Q: What chemical problem does this site pose?

A: The target, CEN-like protein 2, offers a largely hydrophobic sheet bordered by loops. A binder must cover aliphatic and aromatic side chains while accommodating the polar groups among them. Structures and outcomes alike are computed here, not measured in an assay.

Q: The binder is a nanobody, and both chains are numbered sequentially.

Target: MFFNREISWNFLFIFFLQIMIDPDVPGPSDPYMREHLHWMVTDIPGTTDSTFGKELTSYEIPKPNIGIHRYVFVLFKQKKKHSITTPSSRDHFNTRSFSMQNDLGVPVAAAYFNARRPTAGRKPTYI

Starting binder: QVQLQESGGGLVQAGGSLRLSCTVSGRTLSTSTMGWFRQAAGKGREFVAAMGWSGSRTYHTDSVKGRFTISKDSAKNTMYLQMNSLKPEDTAVYYCAHIEIFVPFGLEEAYQNWGQGTQVTVSS

Predicted complex (target, then binder):
Amino acid sequence: MFFNREISWNFLFIFFLQIMIDPDVPGPSDPYMREHLHWMVTDIPGTTDSTFGKELTSYEIPKPNIGIHRYVFVLFKQKKKHSITTPSSRDHFNTRSFSMQNDLGVPVAAAYFNARRPTAGRKPTYI
Amino acid sequence: QVQLQESGGGLVQAGGSLRLSCTVSGRTLSTSTMGWFRQAAGKGREFVAAMGWSGSRTYHTDSVKGRFTISKDSAKNTMYLQMNSLKPEDTAVYYCAHIEIFVPFGLEEAYQNWGQGTQVTVSS
Repeated sequence: MFFNREISWNFLFIFFLQIMIDPDVPGPSDPYMREHLHWMVTDIPGTTDSTFGKELTSYEIPKPNIGIHRYVFVLFKQKKKHSITTPSSRDHFNTRSFSMQNDLGVPVAAAYFNARRPTAGRKPTYI
Repeated sequence: QVQLQESGGGLVQAGGSLRLSCTVSGRTLSTSTMGWFRQAAGKGREFVAAMGWSGSRTYHTDSVKGRFTISKDSAKNTMYLQMNSLKPEDTAVYYCAHIEIFVPFGLEEAYQNWGQGTQVTVSS
């Protein structure tokens, strides 16, 4: 029943927060609306994927108007469950300030992809 | 750097079975997401199935539910796709994909590492 838990014991008490942001709003040449928050999931158990966390900011599909935008995933380790303040806005989101406010430290992982207007994404059905 | 190698493709009659393997070299984190995608000749690449590397959650696209099963063997650092009740429509090049974080399973653009692909051909 808990054989995976024995391998993953250090994850039973570890929770993650993951966000997706667009730092290139309204466009990469002059990103004066930086950053736009597209997705936030908190309280992700170390033994599960993000679908078992709490979605504080629902997934918003990329809709870049100007140029090619980066869509950046950032993963943080939480110090305790239920410790994250819901962001007040998607606009002018500041990842560094949010991390400091919620005592998240430095990211434990990050990745990104690019998108532009003709390839505008669709909302994934498999969150 | 993570590198992926698919194997197990081939020619099979309709109704038959194949098992694809994706061997991962390099570091695979419990926070990683891995998936299978496929591309038929002249078509766009489409999502088939995915799993979180911690092993607790899997997802299969509707056209393969009940026929295909994604799984892994952590000791061998290998992901599998068991394909049963194969149909001519399943003919495609199958790719495995990987990213070190949680992502929506079907978000193809988010996967950072891809295998070279293995051909599956289902004859009628």

How do they meet?

A: Mainly through CDR3, which lies across the target's F73, L75 and A111 and reaches its Y126. CDR1 touches target F16, and CDR2 meets target F52. Each mutant is made from, and compared with, the best design so far, the incumbent.

Q: Is predicted binding worse or better with I99P/P104A/G106K, in CDR3?

A: Far worse. No reliable bound arrangement emerges, so the new contacts are unknown. Binder P104 originally nestles among target W39, F73, P124 and I127. Removing its ring while adding a proline and losing a glycine may reshape the loop.

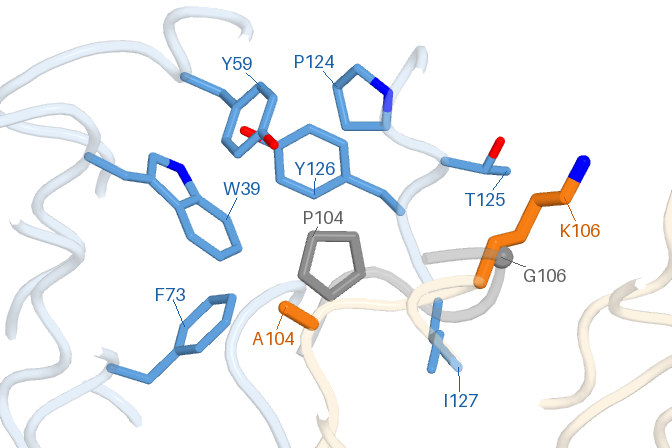
P104A and G106K near target W39, F73 and Y126, with old side chains gray, new ones orange and the target blue. Each close-up shows one of several predicted models, with close polar atoms joined by dashes; only those that persist from model to model count as bonds in the text.

Q: Is G52Y/I99L a predicted gain, loss or neutral change?

A: A gain, and the new incumbent. In CDR2, tyrosine reaches target F52 where glycine makes no lasting contact, and binder S54 gains a backbone hydrogen bond to target D49. Leucine keeps isoleucine's contact with target A111. The aromatic pairing is the likelier cause, though it is not isolated.

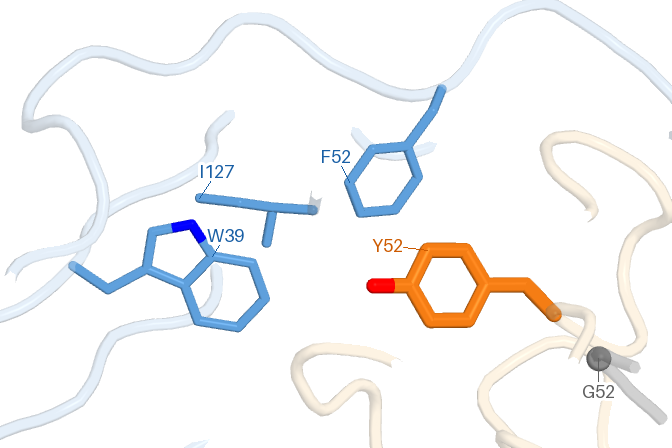
G52Y beside target W39, F52 and I127.

Q: Does L99V/I101V/F102L, in CDR3, strengthen or weaken the modelled complex?

A: It strengthens it and becomes the incumbent. V99 only grazes target A111. V101 keeps target F73, A109 and A110 but releases Q18, V74 and L75. L102 trades target I44 and L75 for W39, retaining Q18 and F52. Smaller side chains may seat the binder better, since its S30, S54 and S74 form new hydrogen bonds with the target's P45–S50 loop.

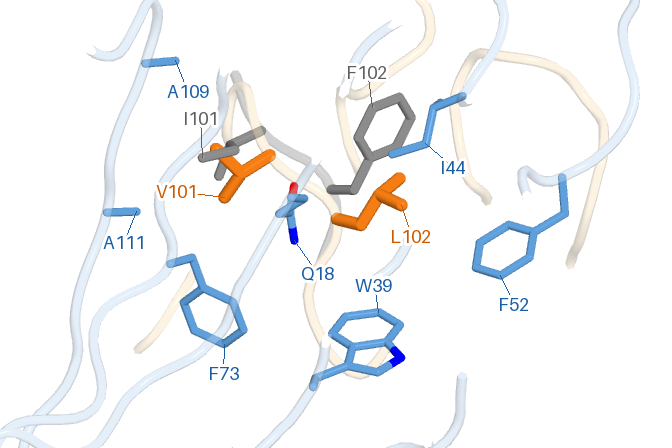
I101V and F102L among target Q18, W39, F73 and A109.

Q: Is binding expected to be worse or better with R57K/V101P?

A: Far worse. In CDR2, lysine keeps target F52 but loses arginine's contact with I127. Proline still touches target F73, yet constrains the CDR3 backbone, which may explain why binder S54 loses its hydrogen bonds to target D49 and S50.

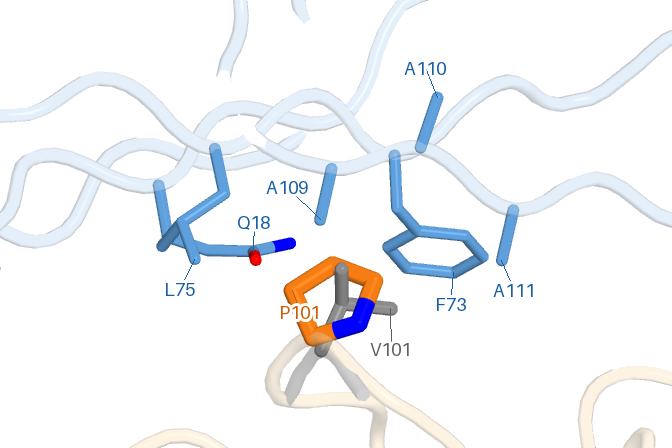
V101P near target F73, L75, A110 and A111.

Q: What label does T31V/V101N/G106S get in the predictions?

A: Loss. V31 in CDR1 loses threonine's fit against target F16 and L75, S106 gives up a faint contact, and the binder repositions. N101 hydrogen-bonds to target Q18 and the F73 backbone, but this may not repay the lost hydrophobic packing.

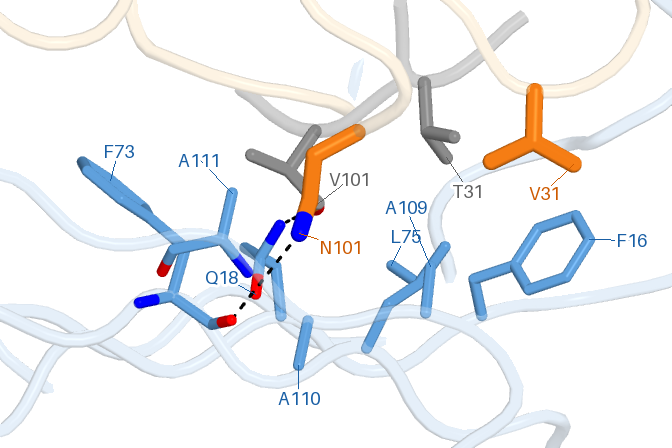
V101N and T31V near target F16, Q18, F73 and L75.

Q: Does Y52F/E100D strengthen or weaken the predicted complex?

A: It weakens it. The new phenylalanine keeps target F52 but loses I127, suggesting that tyrosine's hydroxyl adds useful reach. Either acid at binder position 100 only brushes target L75 and A109, although shortening it could also matter.

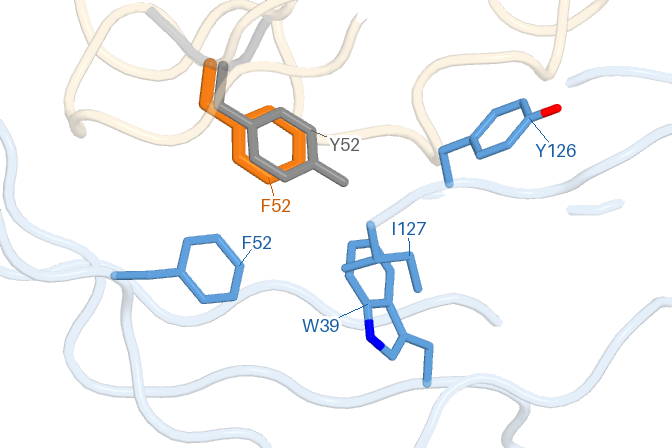
Y52F beside target F52 and I127.

Q: Is modelled binding worse or better with S30R/L102A?

A: Far worse. Arginine in CDR1 touches target T47 but forfeits serine's hydrogen bond to the P45 backbone. Alanine keeps the backbone bond to target Q18 and contact with W39, yet no longer packs against Q18 or F52, probably leaving that hollow underfilled.

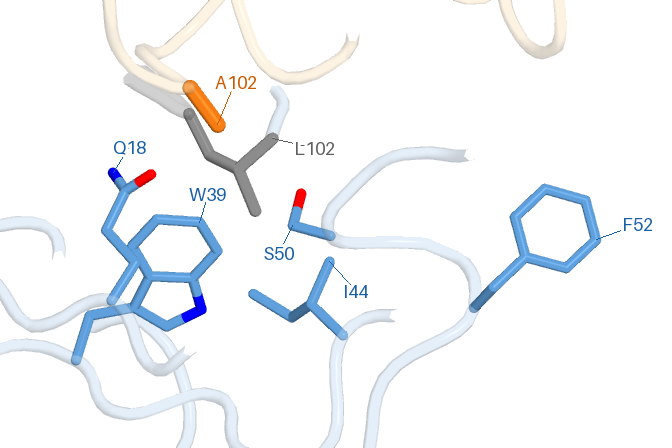
L102A among target Q18, W39 and F52.

Q: Is Y59F/L102V/E108M a computed gain, loss or neutral change?

A: A loss. Without its hydroxyl, binder residue 59 in CDR2 leaves target Y126. V102 picks up target I44 but loses side-chain contact with Q18. Residue 108 stays off the target, while framework K72 loses its salt bridge to target D49.

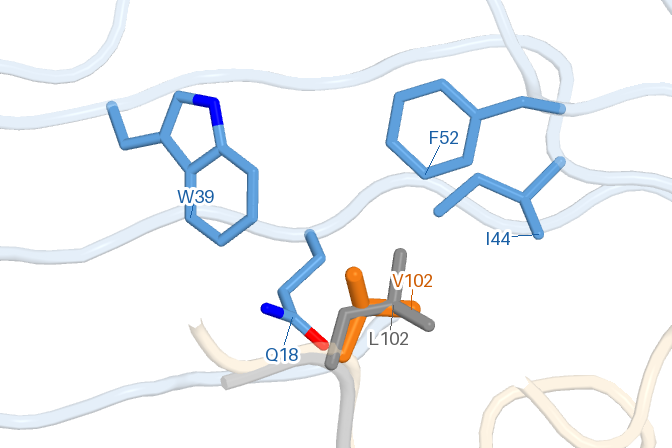
L102V among target Q18, W39, I44 and F52.

Q: Does S56R/E100Q/F105Y strengthen or weaken the complex, as predicted?

A: It weakens it. Y105 preserves phenylalanine's contacts with target Y126 and I127, and Q100 remains peripheral. Suspicion falls on R56 in CDR2, which abandons serine's place against target T51 and F52, perhaps for lack of room.

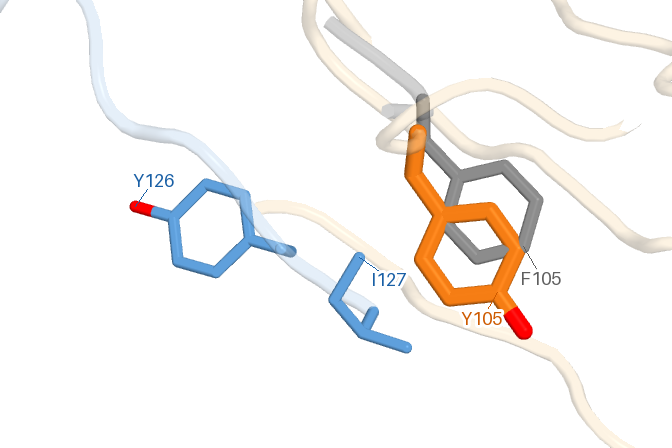
F105Y beside target Y126 and I127.

Q: Is predicted binding worse or better with S54I/Y59M?

A: Neither; about unchanged, so the incumbent stays. Methionine still covers target Y126. I54 exchanges serine's backbone bonds to target D49 and S50 for contact with G46. The binder settles differently, and a new backbone bond from its G55 to target T47 may compensate.

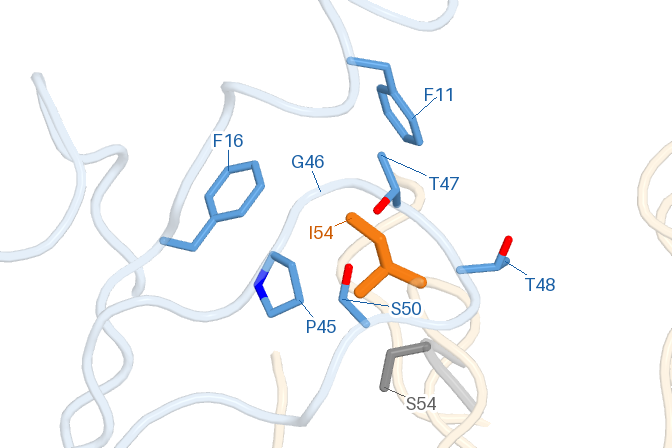
S54I beside target G46, T47, T48 and S50.

Q: How do the predictions label L29S/S54R/E108Y?

A: A large loss. R54 merely skims the target loop that serine hydrogen-bonds to, and binder S56 leaves target T51 and F52. S29 drops a faint contact with target L75 and might unsettle CDR1. Y108, like glutamate, stays clear of the target.

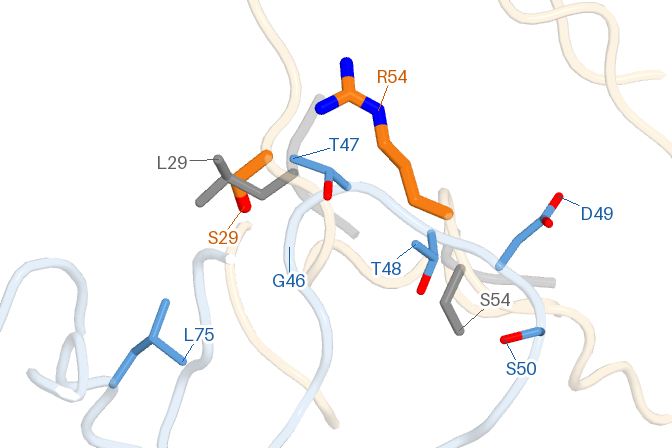
S54R and L29S near target T48, D49, S50 and L75.

Q: Does S54G/S56G/R57S strengthen or weaken the computed complex?

A: It weakens it greatly. These CDR2 positions lose their hydrogen bonds to target D49 and S50 and their contacts with T51, F52 and I127. The added glycines probably also make the loop costlier to order.

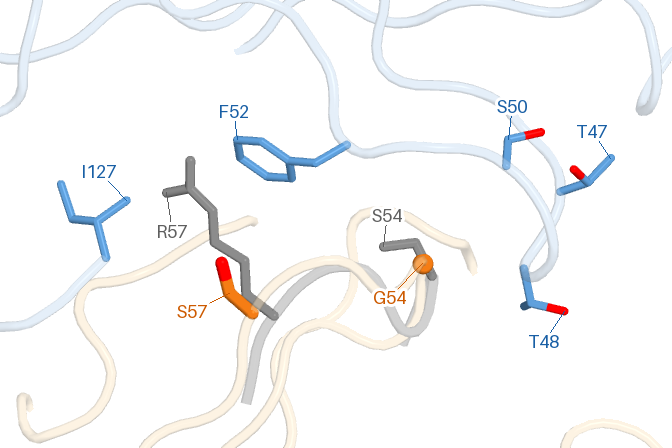
S54G and R57S near target S50, F52 and I127.

Q: Is binding expected to be worse or better with G55T/L102I?

A: Neither; it is about the same, and the incumbent remains. Isoleucine keeps all of leucine's partners and adds target I44. T55 meets target P45, while binder S54 finds new backbone partners and S30 loses its own, apparently an even exchange.

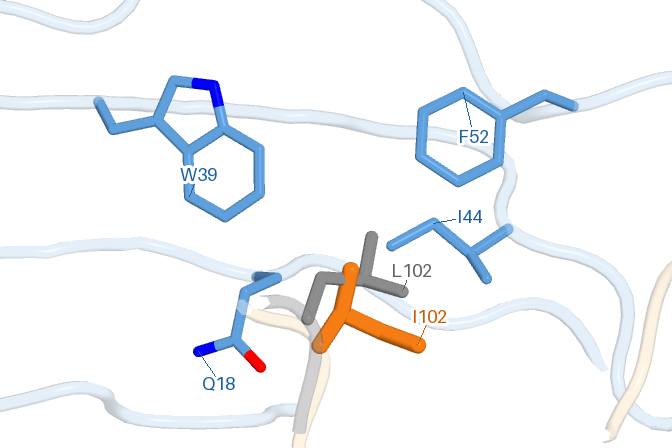
L102I among target Q18, W39, I44 and F52.

Q: Is S54T/R57Y/V103Y a predicted gain, loss or neutral change?

A: A large loss. T54 lacks serine's backbone bonds, Y57 keeps target F52 but not I127, and Y103 reaches only F73, as valine does. The added bulk may be what displaces the binder, whose Y59 leaves target Y126.

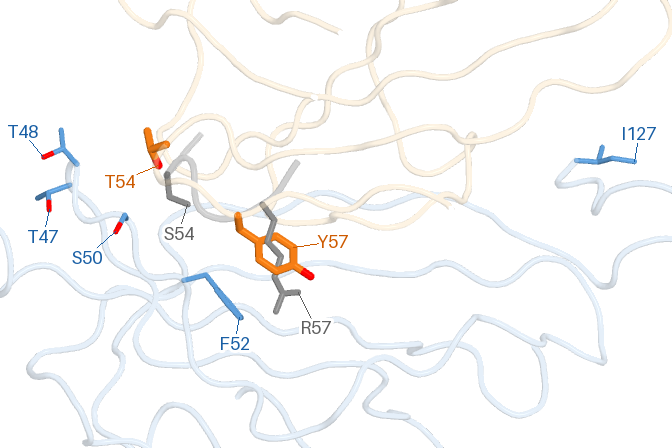
S54T and R57Y near target T47, F52 and I127.

Q: Does T31A/V101Y strengthen or weaken the modelled complex?

A: It weakens it greatly. Alanine loses threonine's hold on target F16 and L75. Tyrosine adds target Q18, A111 and a hydrogen bond to the A110 backbone, but binder S54 loses its bonds to target D49 and S50. The ring may gain local contacts at the expense of overall fit.

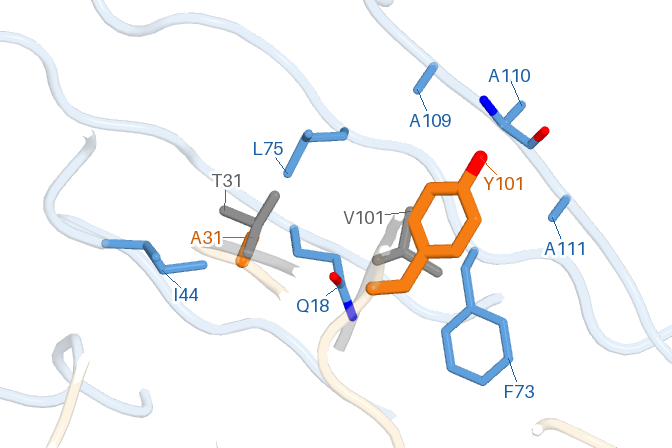
V101Y and T31A near target Q18, F73, L75 and A110.

Q: Is predicted binding worse or better with Y52N/Y59L/E100A?

A: Worse. L59 still meets target Y126, and A100 stays marginal. N52 hardly reaches target F52 and loses I127, so the missing aromatic ring is the likeliest cause.

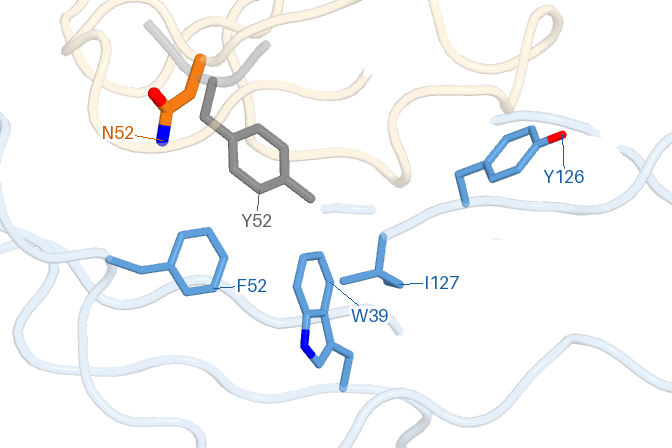
Y52N beside target F52 and I127.

Q: Which design is best overall?

A: The one carrying G52Y/I99V/I101V/F102L. It is predicted to bind far better than the start, with a confidently modelled interface.

Final binder: QVQLQESGGGLVQAGGSLRLSCTVSGRTLSTSTMGWFRQAAGKGREFVAAMYWSGSRTYHTDSVKGRFTISKDSAKNTMYLQMNSLKPEDTAVYYCAHVEVLVPFGLEEAYQNWGQGTQVTVSS

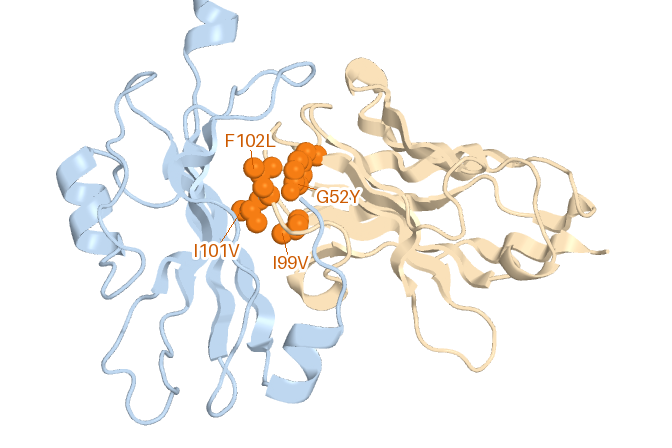
The final complex, target pale blue and binder pale orange, with side chains that differ from the start as orange spheres.

Q: What does this target want from a binder?

A: In CDR3, the predictions favor moderate aliphatic side chains: valine at 101 over target F73, A109 and A110, and leucine or isoleucine at 102 against Q18, W39 and F52. The best design also keeps binder P104 against target F73 and I127, and F105 backbone-bonded to Y126.

In CDR2, they favor Y52 and R57, both spanning target F52 and I127, with small S56 alongside and residue 59 reaching target Y126. Binder S30, S54, K72 and S74 supply polar contacts to the target's P45–S50 loop, though some rearrangement there is tolerated, and T31 covers target F16 and L75.

They disfavor mutants with proline, asparagine or tyrosine at binder position 101, alanine or valine at 102, arginine at 30, 54 or 56, or a CDR2 stripped of side chains. Because the substitutions come in groups, these individual preferences remain inferences.